# Fitting a helical minibinder to a Streptomyces WXG100 protein

A loop tryptophan, part of the Trp-X-Gly motif that gives the family its name, marks one end of the binding site on this Streptomyces WXG100 family type VII secretion target. From there the site runs along several helices rich in aromatic and aliphatic side chains. The binder is a 63-residue minibinder with two helices. All structures and binding effects described here are computed predictions, not measurements.

Target sequence: MGNGEFDGLSVENLRAMLANADPDKLTAAGTALGDAGPKILDIGSDLRRHVSRVDWTGEGGSAFREWAHDFALEVMRFGQFTSTVGQHVAQAGQALSETKSAMPESRGPGPRAAHEDPAAQDAERRETEEARHQMERLSSAYRAAQETMTAEQEPQFK

Starting binder: MVEKFEKELYELFEEFKDIISKPDDDDTFFDELEELEKKFKEFWKEYKQDVSDFLNKEFFGDN

Structure prediction before any mutation:
């Protein structure tokens, strides 16, 4: 699905693209990730505290302590990353919910005079334009979440 | 699945805490730490891939 494909699409076409999308699943996942992030941060902080209390001196102890300290810092970085991902996923769910709510329902057949009414035609054009803008906004939110995932580097130890 | 990743992550951290509660200059001890590091790196890769796949599936469906 390219963003340029929204131009020229009817409200019915745009609704079909959203038919299988579930904003509640995205919001629930974002909330779960957001809840997990602080827990992971606390674990990393706790690990760092435990490492600093290890009573092991000498060259082997110093090398272990340095490695373990770095590992705990990477756990804390993962916690921060998880919270950020949770925020983006929740925002994507919110954007999806807003987009689905903004989509008008299919209009039933009406009197022919209503279809030829200039005011009704203008309203339909504005609805279609608004629907396309909502799809563009939704696509932007999705891309932001994906870019956050792609930008984060793997853990680096040593 | 967030529940899967929470479970795997807690298991990794419990393993880490268990290993560091018994520090030693033994090759076995350092082998355990190296394996844990490897598991965490692999977990991080799986996490990123699965979240990305979830977003793609739930946002725009199967295509």
């Amino acid at each position: 699905m390219g963003n340029g494909e929204f131009d020229g699409l009817s409200v019915e076409n745009l609704r079909a693209m959203l038919a299988n999308a579930d904003p509640d699943k995205l919001t629930a996942a974002g909330t779960a990730l957001g809840d997990a992030g602080p827990k992971i941060l606390d674990i990393g902080s706790d690990l760092r505290r435990h490492v600093s209390r290890v009573d092991w001196t000498g060259e082997g102890g110093s090398a272990f302590r340095e490695w373990a300290h770095d590992f705990a810092l990477e756990v804390m970085r993962f916690g921060q990353f998880t919270s950020t991902v949770g925020q983006h996923v929740a925002q994507a769910g919110q954007a999806l919910s807003e987009t689905k709510s903004a989509m008008p329902e299919s209009r039933g057949p009406g009197p022919r005079a209503a279809h030829e009414d200039p005011a009704a035609q203008d309203a339909e054009r504005r609805e279609t334009e608004e629907a396309r803008h909502q799809m563009e906004r939704l696509s932007s939110a999705y891309r932001a979440a994906q870019e956050t995932m792609t930008a984060e580097q793997e853990p680096q130890f040593k | 699945m967030v529940e899967k990743f929470e479970k795997e992550l807690y298991e990794l951290f419990e393993e880490f805490k268990d290993i560091i509660s018994k520090p030693d200059d033994d090759d076995t001890f350092f082998d355990e730490l190296e394996e844990l590091e490897k598991k965490f790196k692999e977990f991080w890769k799986e996490y990123k891939q699965d979240v990305s796949d979830f977003l793609n599936k739930e946002f725009f469906g199967d295509n």

Each candidate is made from, and compared with, the best design so far. Mutations always belong to the binder, and target residues are identified as such.

## Candidate 1

Phe40→Tyr + Trp44→Phe + Glu58→Asn is predicted to leave binding about the same, and the starting design stays. Tyr40 loses target Val75, and Asn58 loses target Lys25. The smaller ring at 44 gives up target Arg77 and Phe81 but meets Gln153 and Glu154, so gains may offset losses.

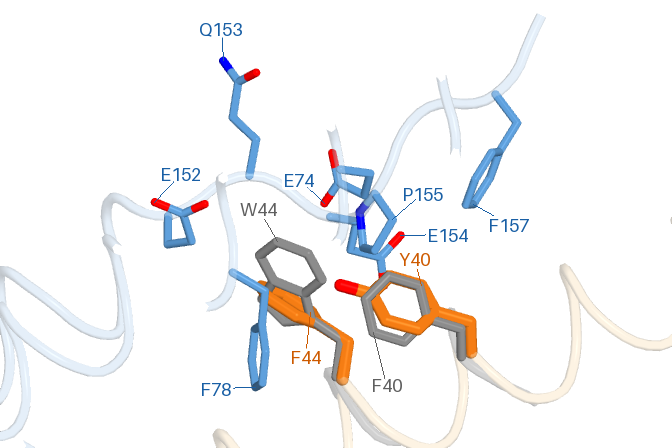
Trp44→Phe and Phe40→Tyr near target Glu74, Phe78 and Pro155, with old side chains gray, new ones orange and target residues blue. Only one of the repeated predictions is pictured each time, with dashes for its possible hydrogen bonds; a bond that most other predictions lack is treated as absent in the text.

## Candidate 2

Glu37→Met + Glu58→Asp + Phe59→Leu is predicted to weaken binding and is dropped. The original residues touch target Phe157, Lys25 and a largely hydrophobic patch around Leu26. The mutant cannot be placed reliably, so the cause remains open.

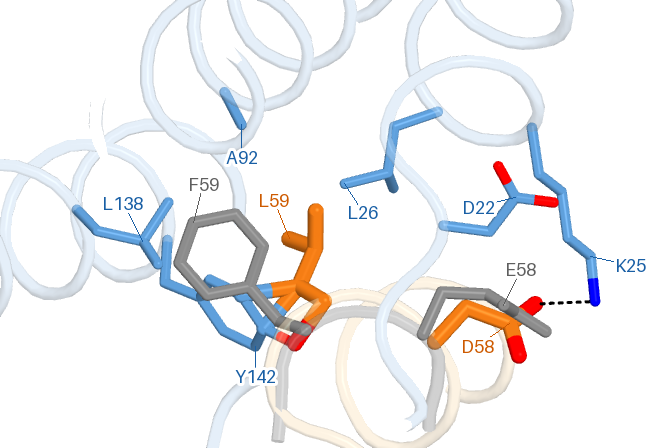
Phe59→Leu and Glu58→Asp beside target Lys25, Leu26 and Tyr142.

## Candidate 3

With Val51→Phe + Glu58→Arg + Asn63→Leu, predicted binding weakens sharply, and the set is discarded. No trustworthy arrangement emerges. A ring may crowd target Met149, where Val51 rests, and arginine may repel target Lys25, but both ideas are conjecture.

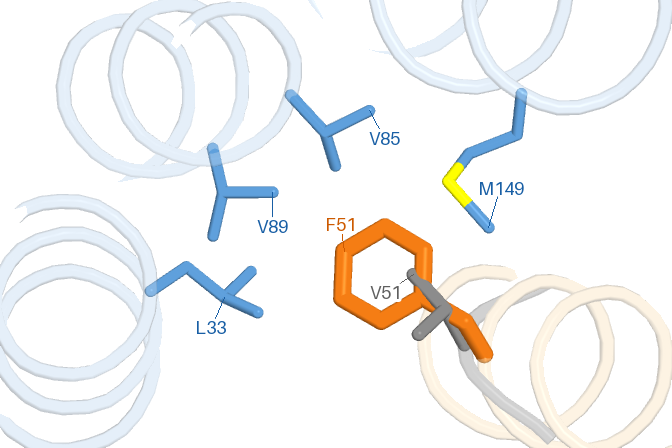
Val51→Phe among target Leu33, Val85, Val89 and Met149.

## Candidate 4

Leu9→Ile + Asp25→Asn + Leu36→Phe makes little predicted difference to binding and is not kept. Ile9 still touches target Ile40 and Phe78, and Phe36 still meets target Phe71, as suits exchanges among hydrophobic residues. Asn25 lets go of target Trp56 without an evident net cost.

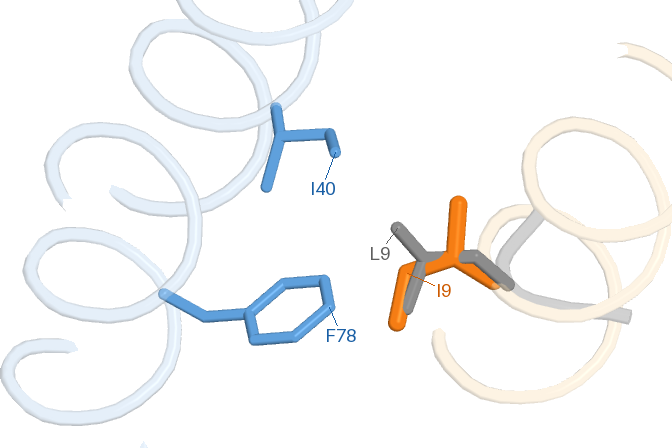
Leu9→Ile against target Ile40 and Phe78.

## Candidate 5

Tyr47→Met + Phe54→Glu + Leu55→Tyr is predicted to weaken binding greatly, so the starting design remains. The complex is too uncertain to interpret. One plausible liability is the charge at 54, where phenylalanine previously covered nonpolar target Leu26 and Ala29.

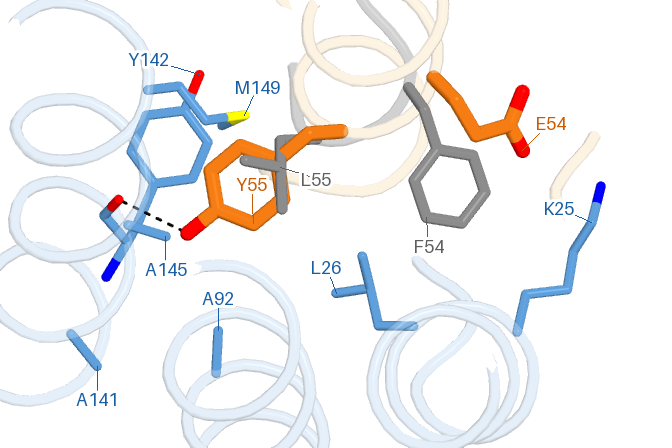
Leu55→Tyr and Phe54→Glu near target Leu26, Tyr142 and Ala145.

## Candidate 6

Leu9→Phe + Leu33→Ile + Tyr47→Phe is predicted to strengthen binding greatly and becomes the best design so far. Phe9 keeps target Ile40 and trades Phe78 for Ile43 and Val75. Phe47 retains target Leu33, Phe78 and Phe81 while shedding a hydroxyl that may suit those oily surroundings poorly. Ile33 keeps target Trp67, to which binder Glu37 now hydrogen-bonds. Better hydrophobic fit is a likely explanation, though no single mutation can claim it.

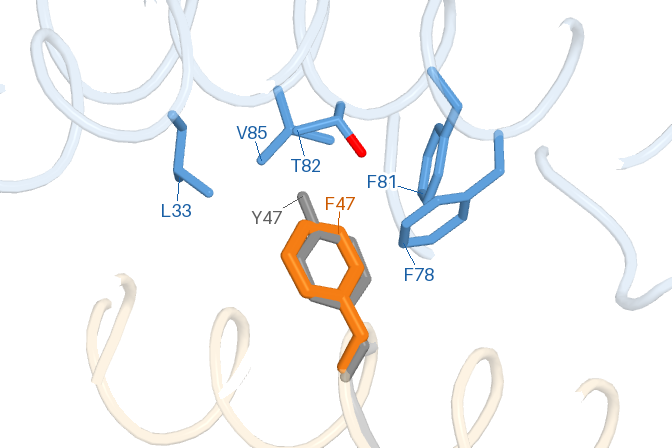
Tyr47→Phe among target Leu33, Phe78, Phe81 and Val85.

## Candidate 7

Trp44→Phe + Phe59→Leu + Phe60→Ala weakens predicted binding and is set aside. Phe44 and Leu59 keep most of their neighbors, whereas Ala60 abandons target Phe6, Met17, Met135 and Leu138. Salt bridges to target Glu154 and Lys25 also disappear. These losses may contribute together.

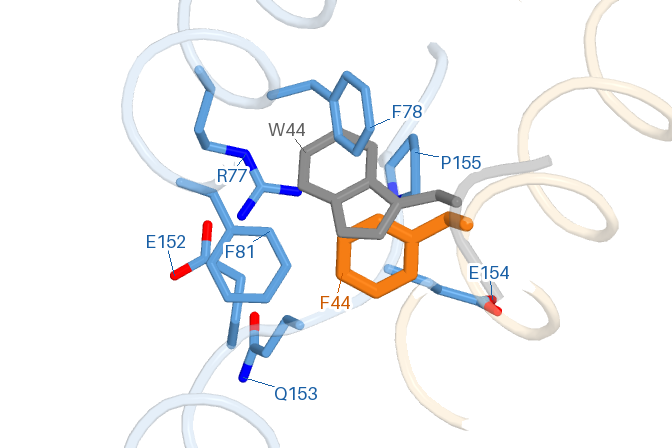
Trp44→Phe beside target Phe78, Phe81 and Pro155.

## Candidate 8

For Tyr10→Ile + Lys41→Asn + Phe59→Tyr, predicted binding is essentially unchanged, and candidate 6 stays. Ile10 only grazes target Ile43, while Asn41 hydrogen-bonds to the backbone of target Pro155. Tyr59 leaves target Leu26, Ala92 and Leu138 and hydrogen-bonds to Glu5 and Ser139. The new polar contacts may merely replace the lost packing.

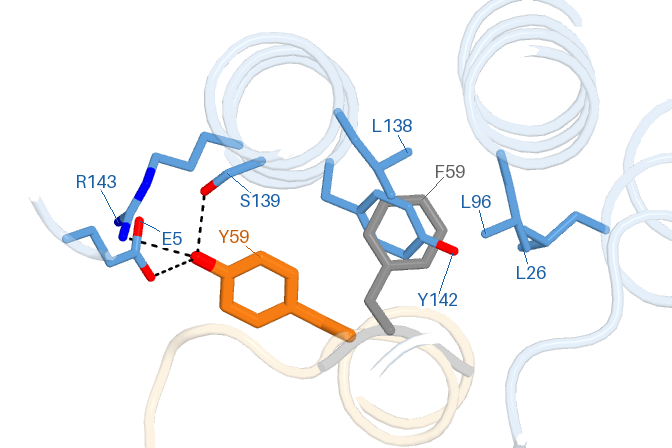
Phe59→Tyr near target Glu5, Ser139 and Tyr142.

## Candidate 9

Met1→Glu + Ile20→Tyr + Glu37→Ile is predicted to weaken binding substantially and is rejected. Tyr20 adds target Val51 to its contacts with His50 and Phe64, but binder Phe16 loses target Ala68 and binder Leu36 loses target Trp67. Ile37 cannot hydrogen-bond to that tryptophan. The bulky tyrosine may disturb nearby packing, although its effect is not isolated.

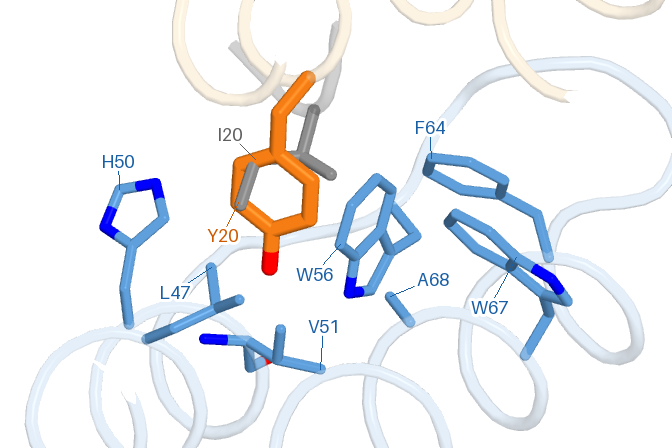
Ile20→Tyr among target His50, Val51 and Phe64.

## Candidate 10

Leu36→Phe + Glu37→Gln + Phe54→Leu markedly weakens predicted binding and is not retained. Phe36 loses target Trp67, Gln37 touches it without the hydrogen bond, and Leu54 no longer reaches target Ala29. Since Phe36 is tolerated in candidate 4, the other mutations or the changed background may be responsible.

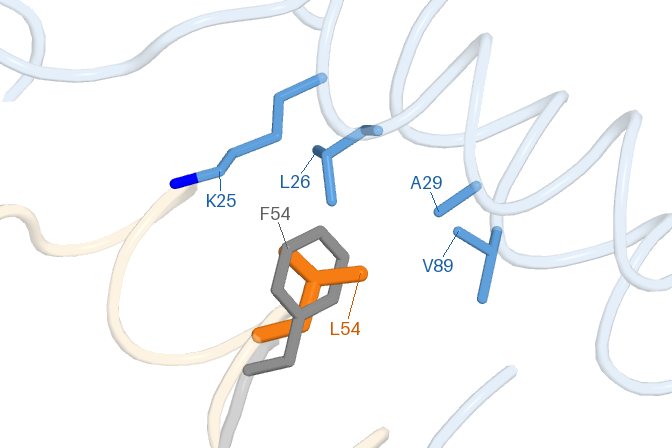
Phe54→Leu near target Lys25, Leu26 and Ala29.

## Candidate 11

Phe13→Gln + Glu37→Asp + Glu58→Arg is predicted to weaken binding severely, leaving candidate 6 in place. Polar Gln13 loses target Leu47, and the shorter Asp37 forms no hydrogen bond to target Trp67. Arg58 replaces a salt bridge to target Lys25 with a like charge nearby. Repulsion there would also fit candidate 3.

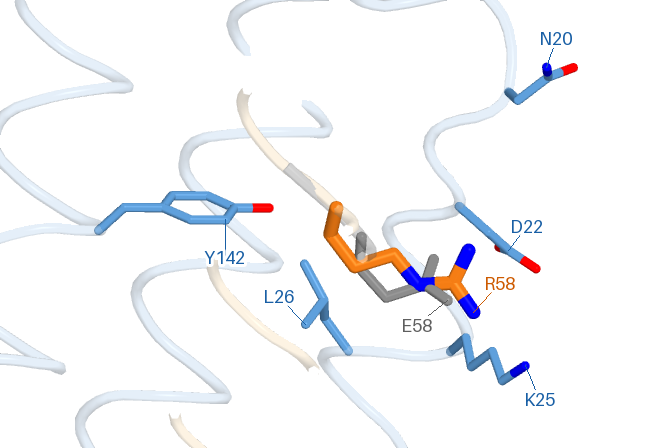
Glu58→Arg beside target Asp22, Lys25 and Leu26.

## Candidate 12

Under Tyr10→Phe + Phe16→Asn + Ile20→Leu, predicted binding weakens, and none of the mutations is carried forward. Phe16 nestles among target Leu47, Val51, Trp67, Ala68 and Phe71, whereas small, polar Asn16 makes no lasting contact. Leu20 also shifts from target His50 and Phe64 to Leu47. Vacating this hydrophobic cluster probably outweighs Phe10 reaching target Lys39.

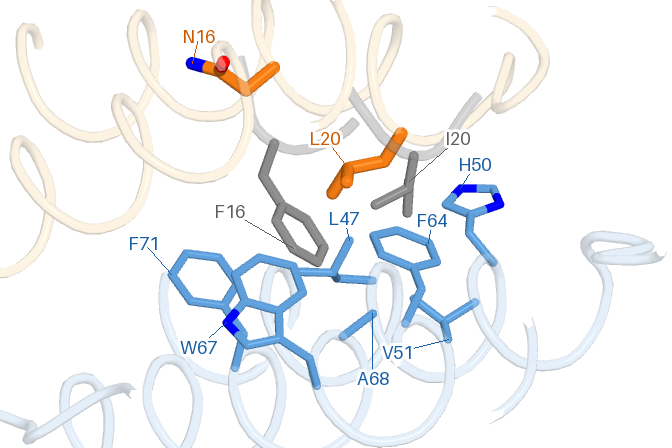
Ile20→Leu and Phe16→Asn near target Leu47, Phe64, Trp67 and Phe71.

## Candidate 13

Lys17→Leu + Phe59→Leu + Asp62→Phe is predicted to strengthen binding and becomes the best design so far. Leu17 brushes target Leu47, Leu59 exchanges target Leu138 for Leu96, and Phe62 finds no stable partner. Elsewhere, binder Phe5 gains target Leu33, Ile40 and Phe78. These contacts explain the gain only partly, and Leu59 also appears in the weaker candidates 2 and 7.

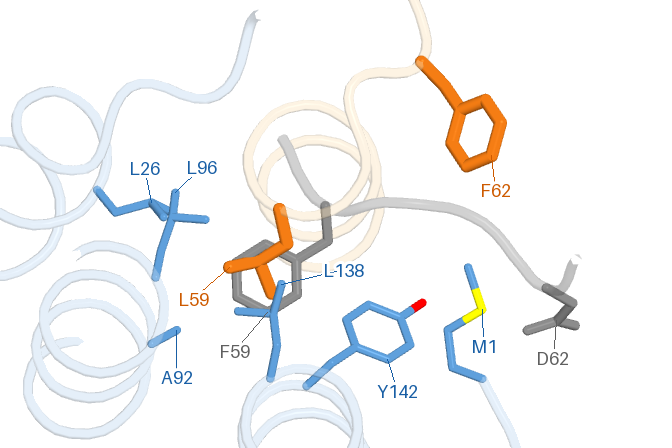
Phe59→Leu and Asp62→Phe with target Leu26, Ala92, Leu96 and Tyr142.

## Candidate 14

Asp24→Leu + Phe29→Leu + Trp44→Phe strengthens predicted binding, and all three mutations are adopted. Asp24 has no steady partner, but Leu24 lies against target Trp56 and Phe64. Leu29 keeps Phe64 and releases Trp56, which binder Ile20 now touches. Phe44 trades target Arg77 for Gln153. Because Phe44 accompanies no gain in candidates 1 and 7, repacking around the target's tryptophan loop is the likelier cause.

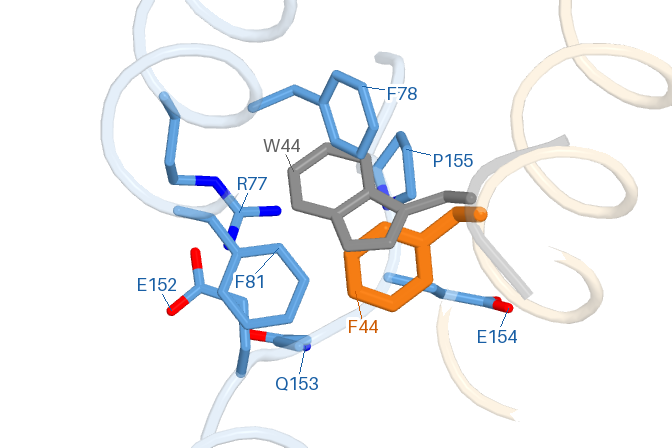
Trp44→Phe between target Phe78, Phe81 and the Glu152–Pro155 stretch.

## Candidate 15

Glu37→Gln + Asn56→Asp + Leu59→Met leaves predicted binding much as it is, so candidate 14 stays. Asp56 preserves the hydrogen bond to target Tyr142, and flexible Met59 occupies much the same patch as leucine. Gln37 loses the bond to target Trp67, suggesting that this bond alone does not explain the earlier declines.

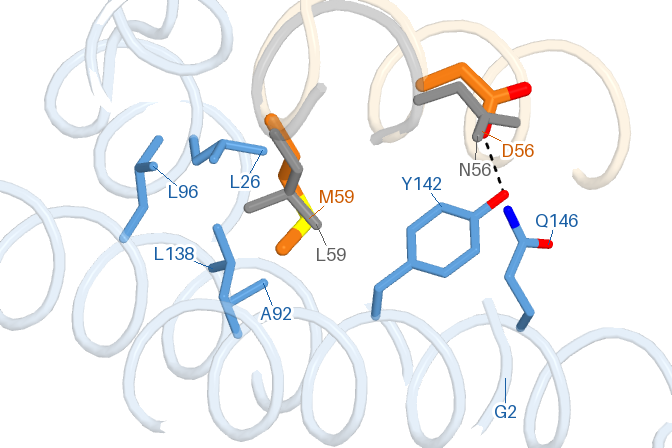
Leu59→Met and Asn56→Asp near target Leu26, Leu138 and Tyr142.

## Candidate 16

Phe13→Val + Leu29→Met + Phe60→Thr is predicted to have little effect on binding and is not kept. Val13 still touches target Ile43 and Leu47, and Met29 retains target Phe64, both preserving nonpolar contact. Thr60 loses target Leu138 and Tyr142, so a ring at 60 seems dispensable in this background.

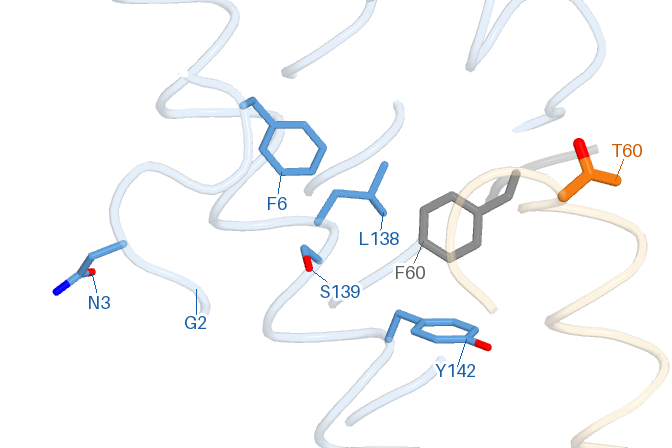
Phe60→Thr near target Leu138, Ser139 and Tyr142.

## What the target wants from a binder

The best design overall is candidate 14, which accumulates the mutations of candidates 6, 13 and 14. Its modelled interface is confident, and it is predicted to bind far more strongly than the starting design.

Final binder: MVEKFEKEFYELFEEFLDIISKPLDDDTLFDEIEELEKKFKEFFKEFKQDVSDFLNKELFGFN

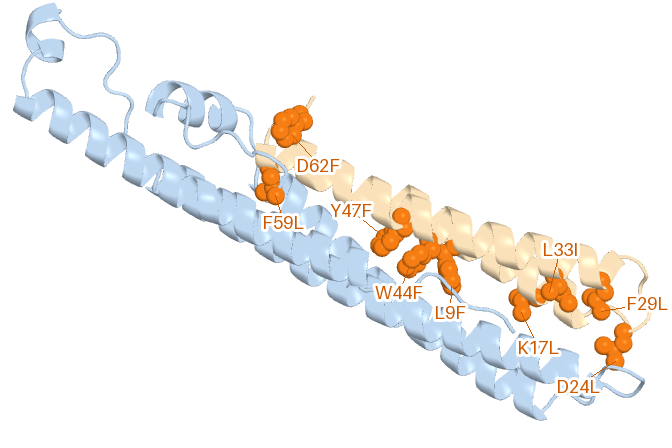
The whole final complex, with the target pale blue, the binder pale orange and side chains that differ from the start as orange spheres.

The predictions favor a long hydrophobic face, though grouped mutations leave individual contributions uncertain. On the first helix, they favor phenylalanine at 9 against target Ile40, Ile43 and Val75, a nonpolar residue at 13, and phenylalanine at 16 against target Trp67 and Phe71. Aliphatic side chains at 20, 24 and 29 suit the patch formed by target Trp56 and Phe64.

On the second helix, rings at 40, 44 and 47 surround target Phe78, while Phe54, Leu55 and a hydrophobic residue at 59 cover the region around target Leu26, Val89 and Tyr142. Binder Lys48, Ser52 and Asn56 add hydrogen bonds along this stretch.

The predictions argue against small polar residues at 13 or 16, bulky rings at 20 or 51, replacing Phe54, and a positive charge at 58 beside target Lys25.